# Substitutions in a nanobody designed against UPF0235 protein GX547_10685

The target was UPF0235 protein GX547_10685, from the PVC group.

Target sequence: MPGETPQLAITARPGGIELRVKVVPGASRSRLAGRLGDALKVAVAAPPEGGKANAALIELLASALGVKRADVAVVSGHGNPLKRVSVNGISVADARARLSGAE

Starting nanobody, numbered sequentially rather than by an antibody scheme: QVQLVESGGGLVRTGGSLRLSCAASGSISGIQQMKWYRQAPGLQREWIATIPSKGIILWASSVEGRFTGSRENEETVYLYLNNLEPEDTAVYYCEVLEFSTTERYWGQGTQVTVSS

Here is the predicted structure of the unmutated complex.
């Protein structure tokens, strides 16, 4: 099945999960670009400035994981392309199933 | 059980376009996620798109903006293949993930052949 390489680091937390994401801003459209190490690599259709890349990342992950934007938060790395992101309302198994093929 | 049927494949010249559809039938409950994959002869199946029930469509880098998609309803999605090249020749598959059960369903695929 797709995704048989070493897995993304998705860890459980109270009420949800956490994962690391490498963000490439300024893309023509939002994409899931596989893995960089154990982090999810994504491109967002937003400039890096003013938190726009973080907002686009939140929308991208909410769409990919089937949760509301309010369930997704950047918990560290706000000004860093490598970020830790929390997602409430899903399990690790759910997150892996929903990202399958794209990581 | 969910049955998936892909359609819309065919033979098209380089530069041409096709619209593929994936229609699900049977018992579907809760929020679901539809994905498109393709498999060229001798290659592994490649994820190309995720069409969520809500939100934006997520794309693989390999299709580089040439493909678009839409969801008509909870049971039917489309994949628009534009500016096709011979390397796009493959069987195209849809997959449905039913969130409430975590069950995955696959269609039998539809053949796309791009000639020069």
């Amino acid at each position: 099945m797709p995704g048989e390489t070493p897995q993304l680091a998705i860890t459980a937390r109270p009420g949800g999960i956490e994962l690391r994401v490498k963000v490439v801003p300024g893309a023509s459209r939002s994409r899931l670009a596989g893995r960089l190490g154990d982090a999810l690599k994504v491109a967002v259709a937003a400039p890096p400035e003013g938190g726009k890349a973080n907002a686009a990342l939140i929308e991208l992950l909410a769409s990919a994981l089937g949760v509301k934007r309010a369930d997704v938060a950047v918990v560290s790395g706000h000004g860093n392309p490598l970020k830790r992101v929390s997602v409430n309302g899903i399990s690790v198994a759910d997150a892996r199933a929903r990202l399958s093929g794209a990581e | 059980q969910v049955q998936l049927v892909e359609s819309g494949g065919g033979l098209v010249r380089t530069g041409g376009s096709l619209r593929l559809s994936c229609a699900a039938s049977g018992s579907i409950s809760g929020i679901q996620q539809m994905k498109w994959y393709r498999q060229a002869p001798g290659l592994q199946r490649e994820w190309i798109a995720t069409i969520p029930s809500k939100g934006i469509i997520l794309w693989a880098s390999s299709v580089e903006g040439r493909f678009t998609g839409s969801r008509e309803n909870e049971e039917t999605v489309y994949l628009y293949l534009n500016n096709l090249e011979p390397e796009d020749t493959a069987v195209y598959y849809c997959e449905v993930l039913e969130f409430s059960t975590t069950e995955r369903y696959w269609g039998q695929g539809t053949q796309v052949t791009v000639s020069s």

All structures and effects on binding described here were predicted by computation, and none was measured.

## Design 1: F99D

The starting nanobody served as the parent sequence. Its F99, in CDR3, lay against the target's G66 and R98. Replacing it with aspartate brought a large predicted loss, and the complex could no longer be modelled reliably. Although aspartate can pair with arginine, a short carboxylate probably could not replace the broad surface of the ring.

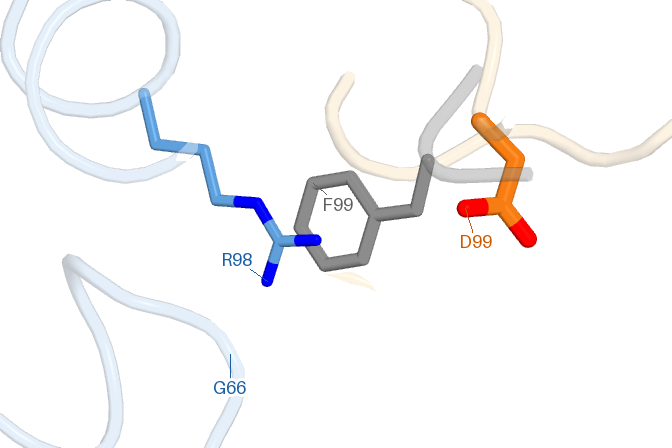
F99D beside target G66 and R98, with the old side chain gray, the new one orange and the target's residues blue. In every panel, a dashed line is a polar contact in that particular model; some don't hold up in repeat predictions, and the text doesn't count them.

## Design 2: F99Y

This substitution added a hydroxyl to the nanobody ring that rested on target G66 and R98. Predicted affinity fell sharply, with no trustworthy binding geometry. The extra polar group may have been hard to accommodate, but there were no dependable contacts to confirm that.

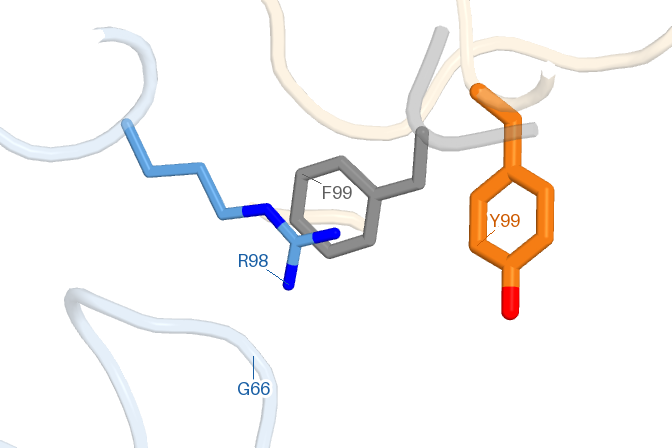
F99Y with target G66 and R98.

## Design 3: I56T

In CDR2, I56 leaned on E59 and L60 of a target helix, while its backbone hydrogen-bonded to target S63. Threonine here caused a large predicted loss and left the nanobody's placement uncertain. It retained the branched shape of isoleucine but was shorter and more polar, which suggested that hydrophobic coverage of the helix mattered.

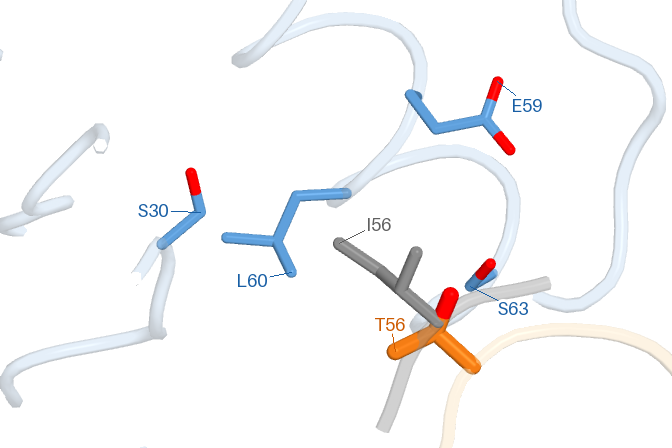
I56T near target S30, E59, L60 and S63.

## Design 4: F99I

Isoleucine took the place of the CDR3 phenylalanine touching target G66 and R98. The predicted loss was again large, and no convincing complex emerged. Hydrophobicity alone seemed insufficient, perhaps because a flat ring can lie along an arginine side chain in a way that a branched aliphatic group cannot.

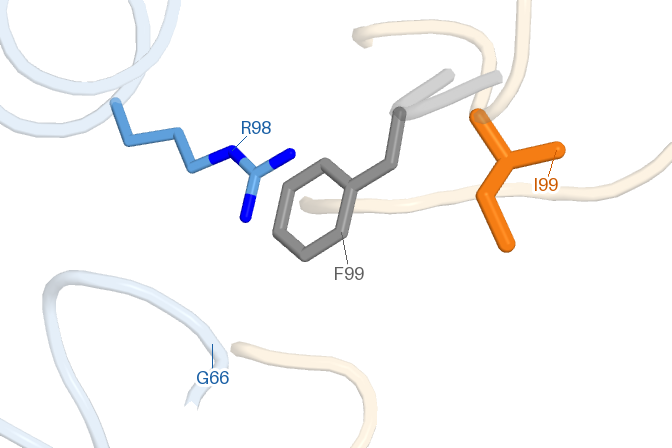
F99I alongside target G66 and R98.

## Design 5: T102R

T102, also in CDR3, only grazed the target's D94. With arginine in its place, predicted affinity rose. R102 formed a salt bridge with target D94, hydrogen-bonded to S91 and lay across A93 and A97. The likely advantage was reach combined with charge: the aliphatic stem could cover the helical alanines while the guanidinium met polar partners. This design became the parent sequence.

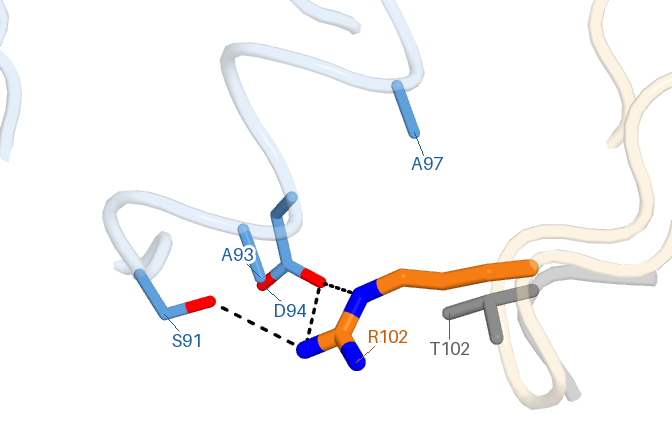
T102R with target S91, A93, D94 and A97.

## Design 6: L58K

The nanobody's L58, in CDR2, sat between L32 on a target strand and L60, S63 and A64 on a helix. Changing it to lysine produced a large predicted loss, without a dependable model of the complex. Burying a charged amine in this mostly nonpolar site would probably have been costly.

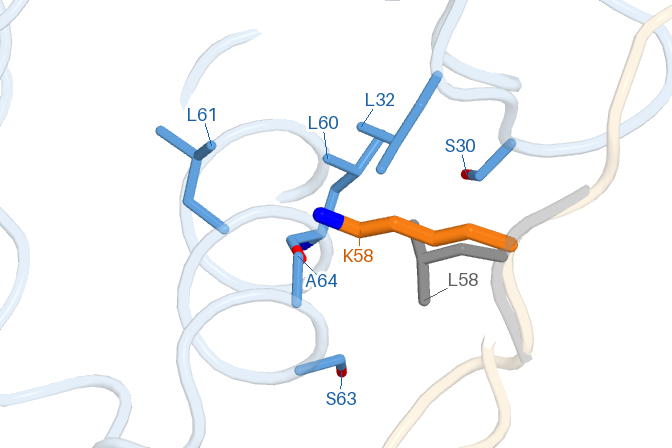
L58K laid onto the parent's pose, among target S30, L32, L60, L61, S63 and A64.

## Design 7: I56A

Alanine cut back the CDR2 side chain that covered target E59 and L60, at the position whose backbone bonded to S63. Predicted affinity dropped steeply. A56 made only a glancing contact with target S63, and the surrounding interface shifted.

The nanobody's Y37 lost its contacts with target S100 and G101, and its K35 exchanged a hydrogen bond to the R98 backbone for one to A97. A backbone hydrogen bond from nanobody K54 to target S63 appeared, as did a salt bridge from nanobody E64 to target R29. These evidently did not compensate, consistent with a need for isoleucine's nonpolar bulk.

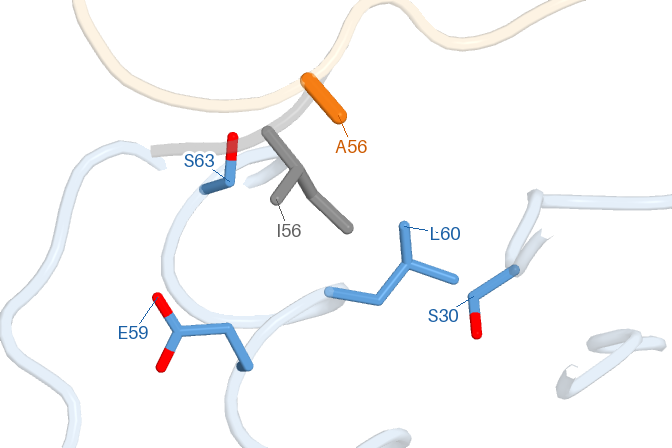
I56A near target S30, E59, L60 and S63.

## Design 8: L58W

Tryptophan replaced the CDR2 leucine nestled among target L32, L60, S63 and A64. A large predicted loss followed, and the binding mode was left unresolved. The indole was probably too bulky for the space between strand and helix, however well its hydrophobicity suited the site.

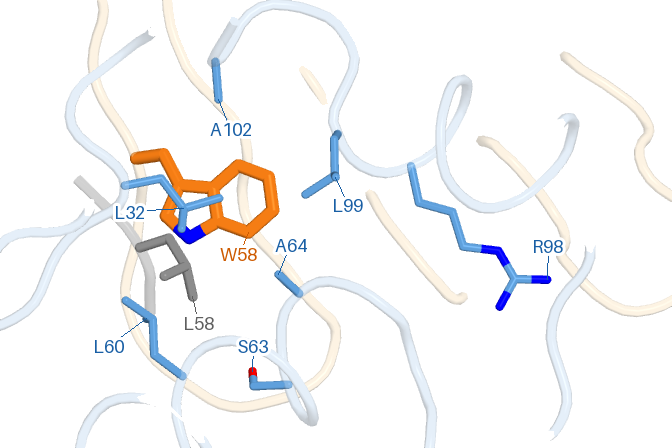
L58W with target L32, L60, S63, A64, R98, L99 and A102.

## Design 9: R102Q

The parent's R102 paired with target D94, hydrogen-bonded to S91 and covered A93 and A97. Substituting glutamine lowered predicted affinity greatly. Q102 still made a hydrogen bond to target D94, but the salt bridge and the residue's other contacts were gone. A shorter, neutral side chain apparently could not do the arginine's work.

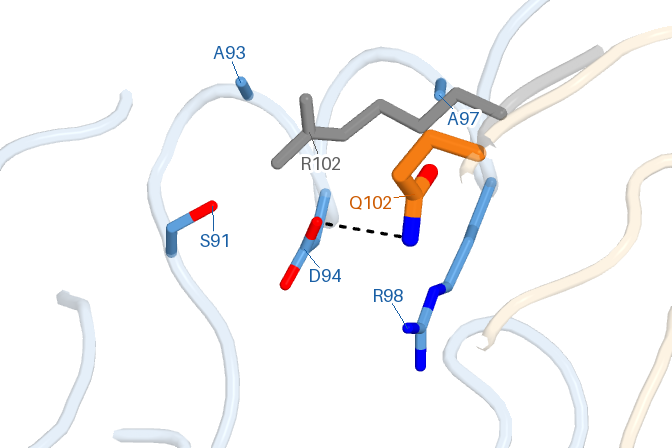
R102Q beside target S91, A93, D94, A97 and R98.

## Design 10: F99Y

Tyrosine was tried again at the phenylalanine contacting target G66 and R98, now in a parent sequence carrying T102R. The result was a predicted loss, though milder than in design 2. Y99 kept both target neighbours, while the nanobody's R102 lost its hydrogen bond to target S91. The hydroxyl may have nudged CDR3 out of position, although the local contacts did not show how.

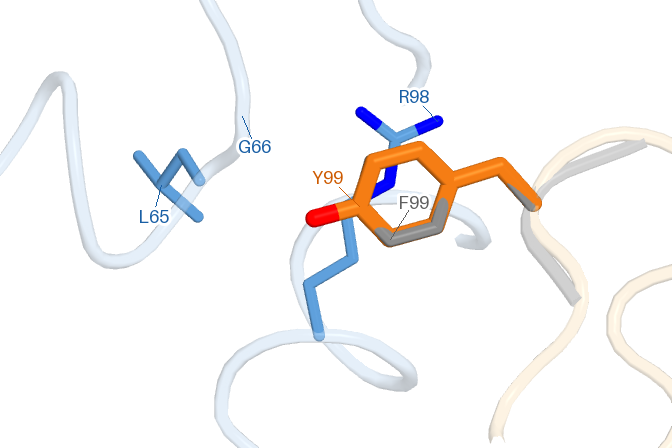
F99Y with target L65, G66 and R98.

## Design 11: K35Q

The nanobody's K35, assigned to CDR1, hydrogen-bonded to the backbone of target R98 and S100, where a helix ends. Glutamine gave a large predicted loss and no credible docked arrangement. The exposed carbonyls at a helix's C-terminal end tend to favor a positive group, so the shorter, neutral amide was probably a poor substitute for the lysine amine.

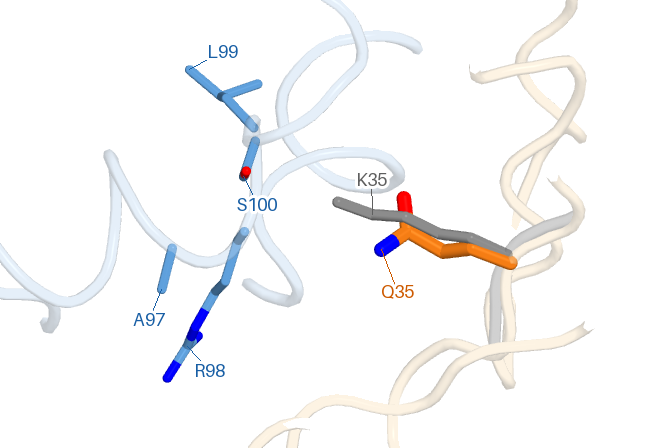
K35Q laid onto the parent's pose, near target A97, R98, L99 and S100.

## Design 12: L58P

Proline was introduced at the CDR2 leucine that touched target L32, L60, S63 and A64. Predicted affinity fell a long way, and the nanobody could not be placed with confidence. Proline is nonpolar, but it restricts the backbone and lacks an amide hydrogen. It may have distorted the segment in which the next nanobody residue, W59, made a backbone hydrogen bond with target L32.

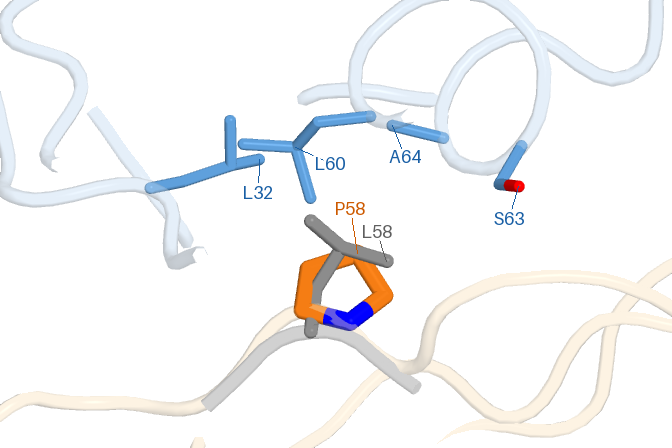
L58P among target L32, L60, S63 and A64.

## Design 13: K35R

Arginine preserved the positive charge of the nanobody lysine that bonded to the backbone of target R98 and S100. The predicted loss was large. R35 kept the hydrogen bond to target R98 but not to S100, and it pressed against R98 with the like charges close together.

Nearby, the nanobody's Q33 lost its hydrogen bond to the target R98 backbone and gained one to that of S63, while its Y37 let go of target S100 and G101. Together with K35Q, this suggested that the site needed both the charge and the slim tip of lysine.

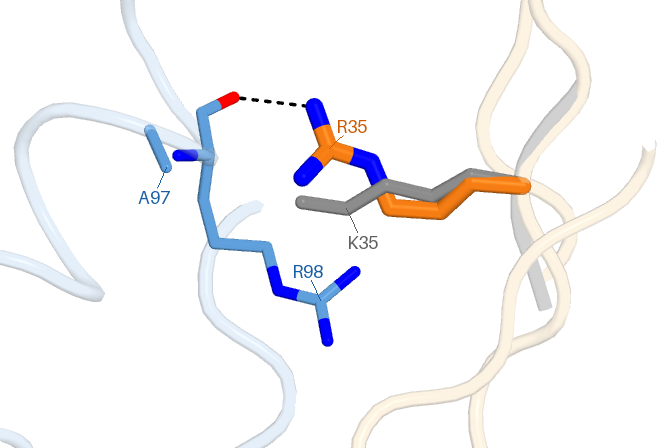
K35R with target A97 and R98, the old binder laid onto the new pose.

## Design 14: L58V

Valine shortened the CDR2 side chain lodged against target L32, L60, S63 and A64. This yielded a predicted gain. V58 touched the same residues, so the contacts alone did not explain the difference. A compact, β-branched side chain may have fitted more easily and favored an extended backbone, without the charge of lysine, the bulk of tryptophan or the constraint of proline. The parent sequence now carried both L58V and T102R.

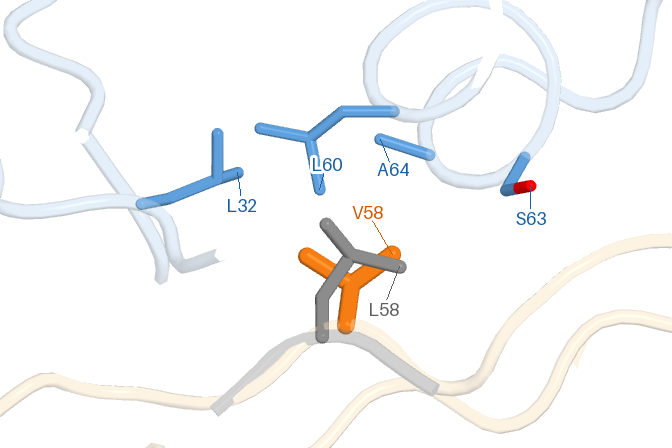
L58V among target L32, L60, S63 and A64.

## Design 15: I56T

With valine now at nanobody position 58, threonine again replaced I56, which lay on target E59 and L60 and bonded through its backbone to S63. Predicted affinity fell sharply, and the geometry of the complex was unreliable, as in design 3. Both threonine and alanine removed nonpolar surface here, the simplest explanation for their losses.

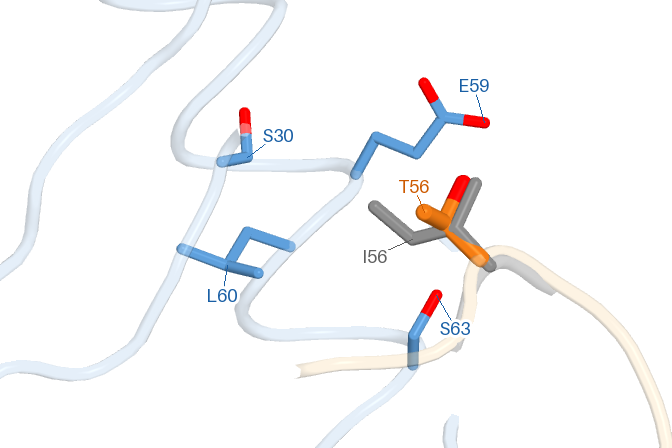
I56T laid onto the parent's pose, near target S30, E59, L60 and S63.

## Design 16: F99L

Leucine was substituted for the CDR3 ring that spanned target G66 and R98. Predicted affinity fell. L99 still met target R98 but no longer reached G66. The nanobody also lost the hydrogen bond from its Q33 to the target R98 backbone and the contact between its Y37 and target G101. Across the variants at this position, a flat, wholly nonpolar ring seemed the best match.

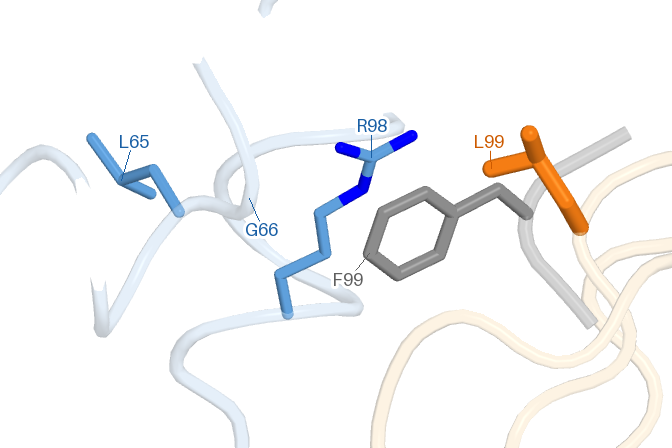
F99L with target L65, G66 and R98.

## Design 17: R102S

Serine replaced the CDR3 arginine that engaged target S91, A93, D94 and A97. There was a large predicted loss, with no well-defined complex. Like the original threonine, serine was presumably too short to span this patch, and it offered no charge to complement target D94.

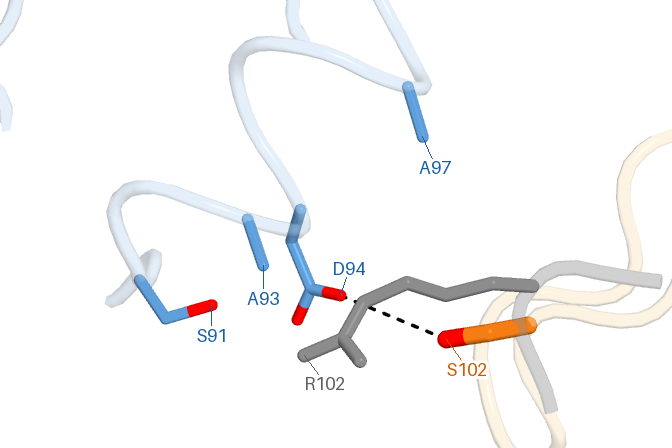
R102S beside target S91, A93, D94 and A97.

## Design 18: R102Q

Glutamine was revisited, now alongside V58, in place of the arginine that paired with target D94 and contacted S91, A93 and A97. Once more the predicted loss was large, and this time no reliable binding mode was found. Valine in CDR2 apparently did not relieve the need for a long, positive side chain in CDR3.

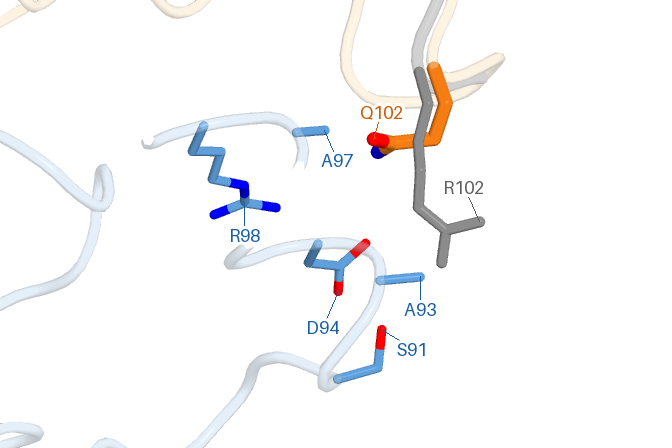
R102Q laid onto the parent's pose, with target S91, A93, D94, A97 and R98.

## Design 19: L97F

The nanobody's L97, in CDR3, rested against target A97 and R98. With phenylalanine there, predicted affinity was essentially unchanged. F97 kept the same partners, but nanobody R102 lost contact with target A93, and nanobody R104 no longer lay against target A97. Any benefit from the larger ring may have been offset by those losses. The parent sequence kept its leucine.

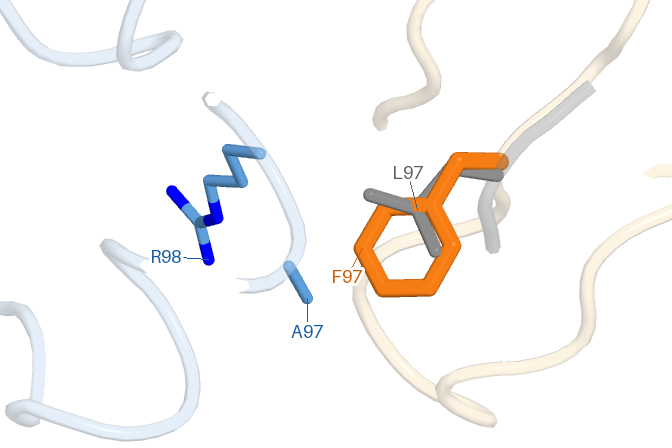
L97F against target A97 and R98.

## What the predictions favored for this target

The best design overall was design 14, which combined T102R and L58V. It showed a predicted gain over the starting nanobody and had a confidently modelled interface.

Final sequence: QVQLVESGGGLVRTGGSLRLSCAASGSISGIQQMKWYRQAPGLQREWIATIPSKGIIVWASSVEGRFTGSRENEETVYLYLNNLEPEDTAVYYCEVLEFSTRERYWGQGTQVTVSS

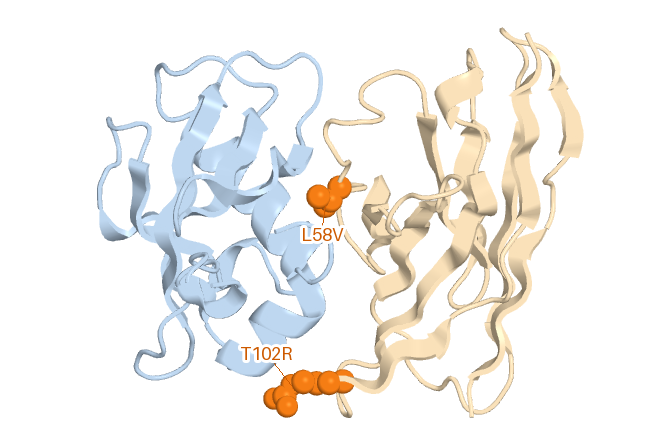
The whole final complex, with the target pale blue, the nanobody pale orange and the substituted side chains V58 and R102 as orange spheres.

Several nanobody contacts in this model were never tested by substitution. Q33 bonded to the backbone of target A64 and R98, Y37 and W47 lay against the target's C-terminal loop, and R104 met target A97. W59, S61, E64 and F67 engaged the target stretch from S28 to L32.

Among the tested positions, the predictions favored nonpolar side chains of closely matched size in CDR2. Isoleucine at 56 covered target E59 and L60, and valine at 58 suited the space between target L32 and the helix. Smaller or more polar residues at 56 were disfavored, as were lysine, tryptophan and proline at 58.

Around the target's final helix, the predictions favored lysine at nanobody position 35 for the backbone of target R98 and S100, and arginine at 102 for target D94 and its neighbours. Neutral replacements were best avoided at both, and even arginine did not stand in for K35. Nanobody position 99 preferred phenylalanine against target G66 and R98 over every aliphatic, acidic or hydroxyl-bearing alternative tried, whereas position 97 accepted either leucine or phenylalanine.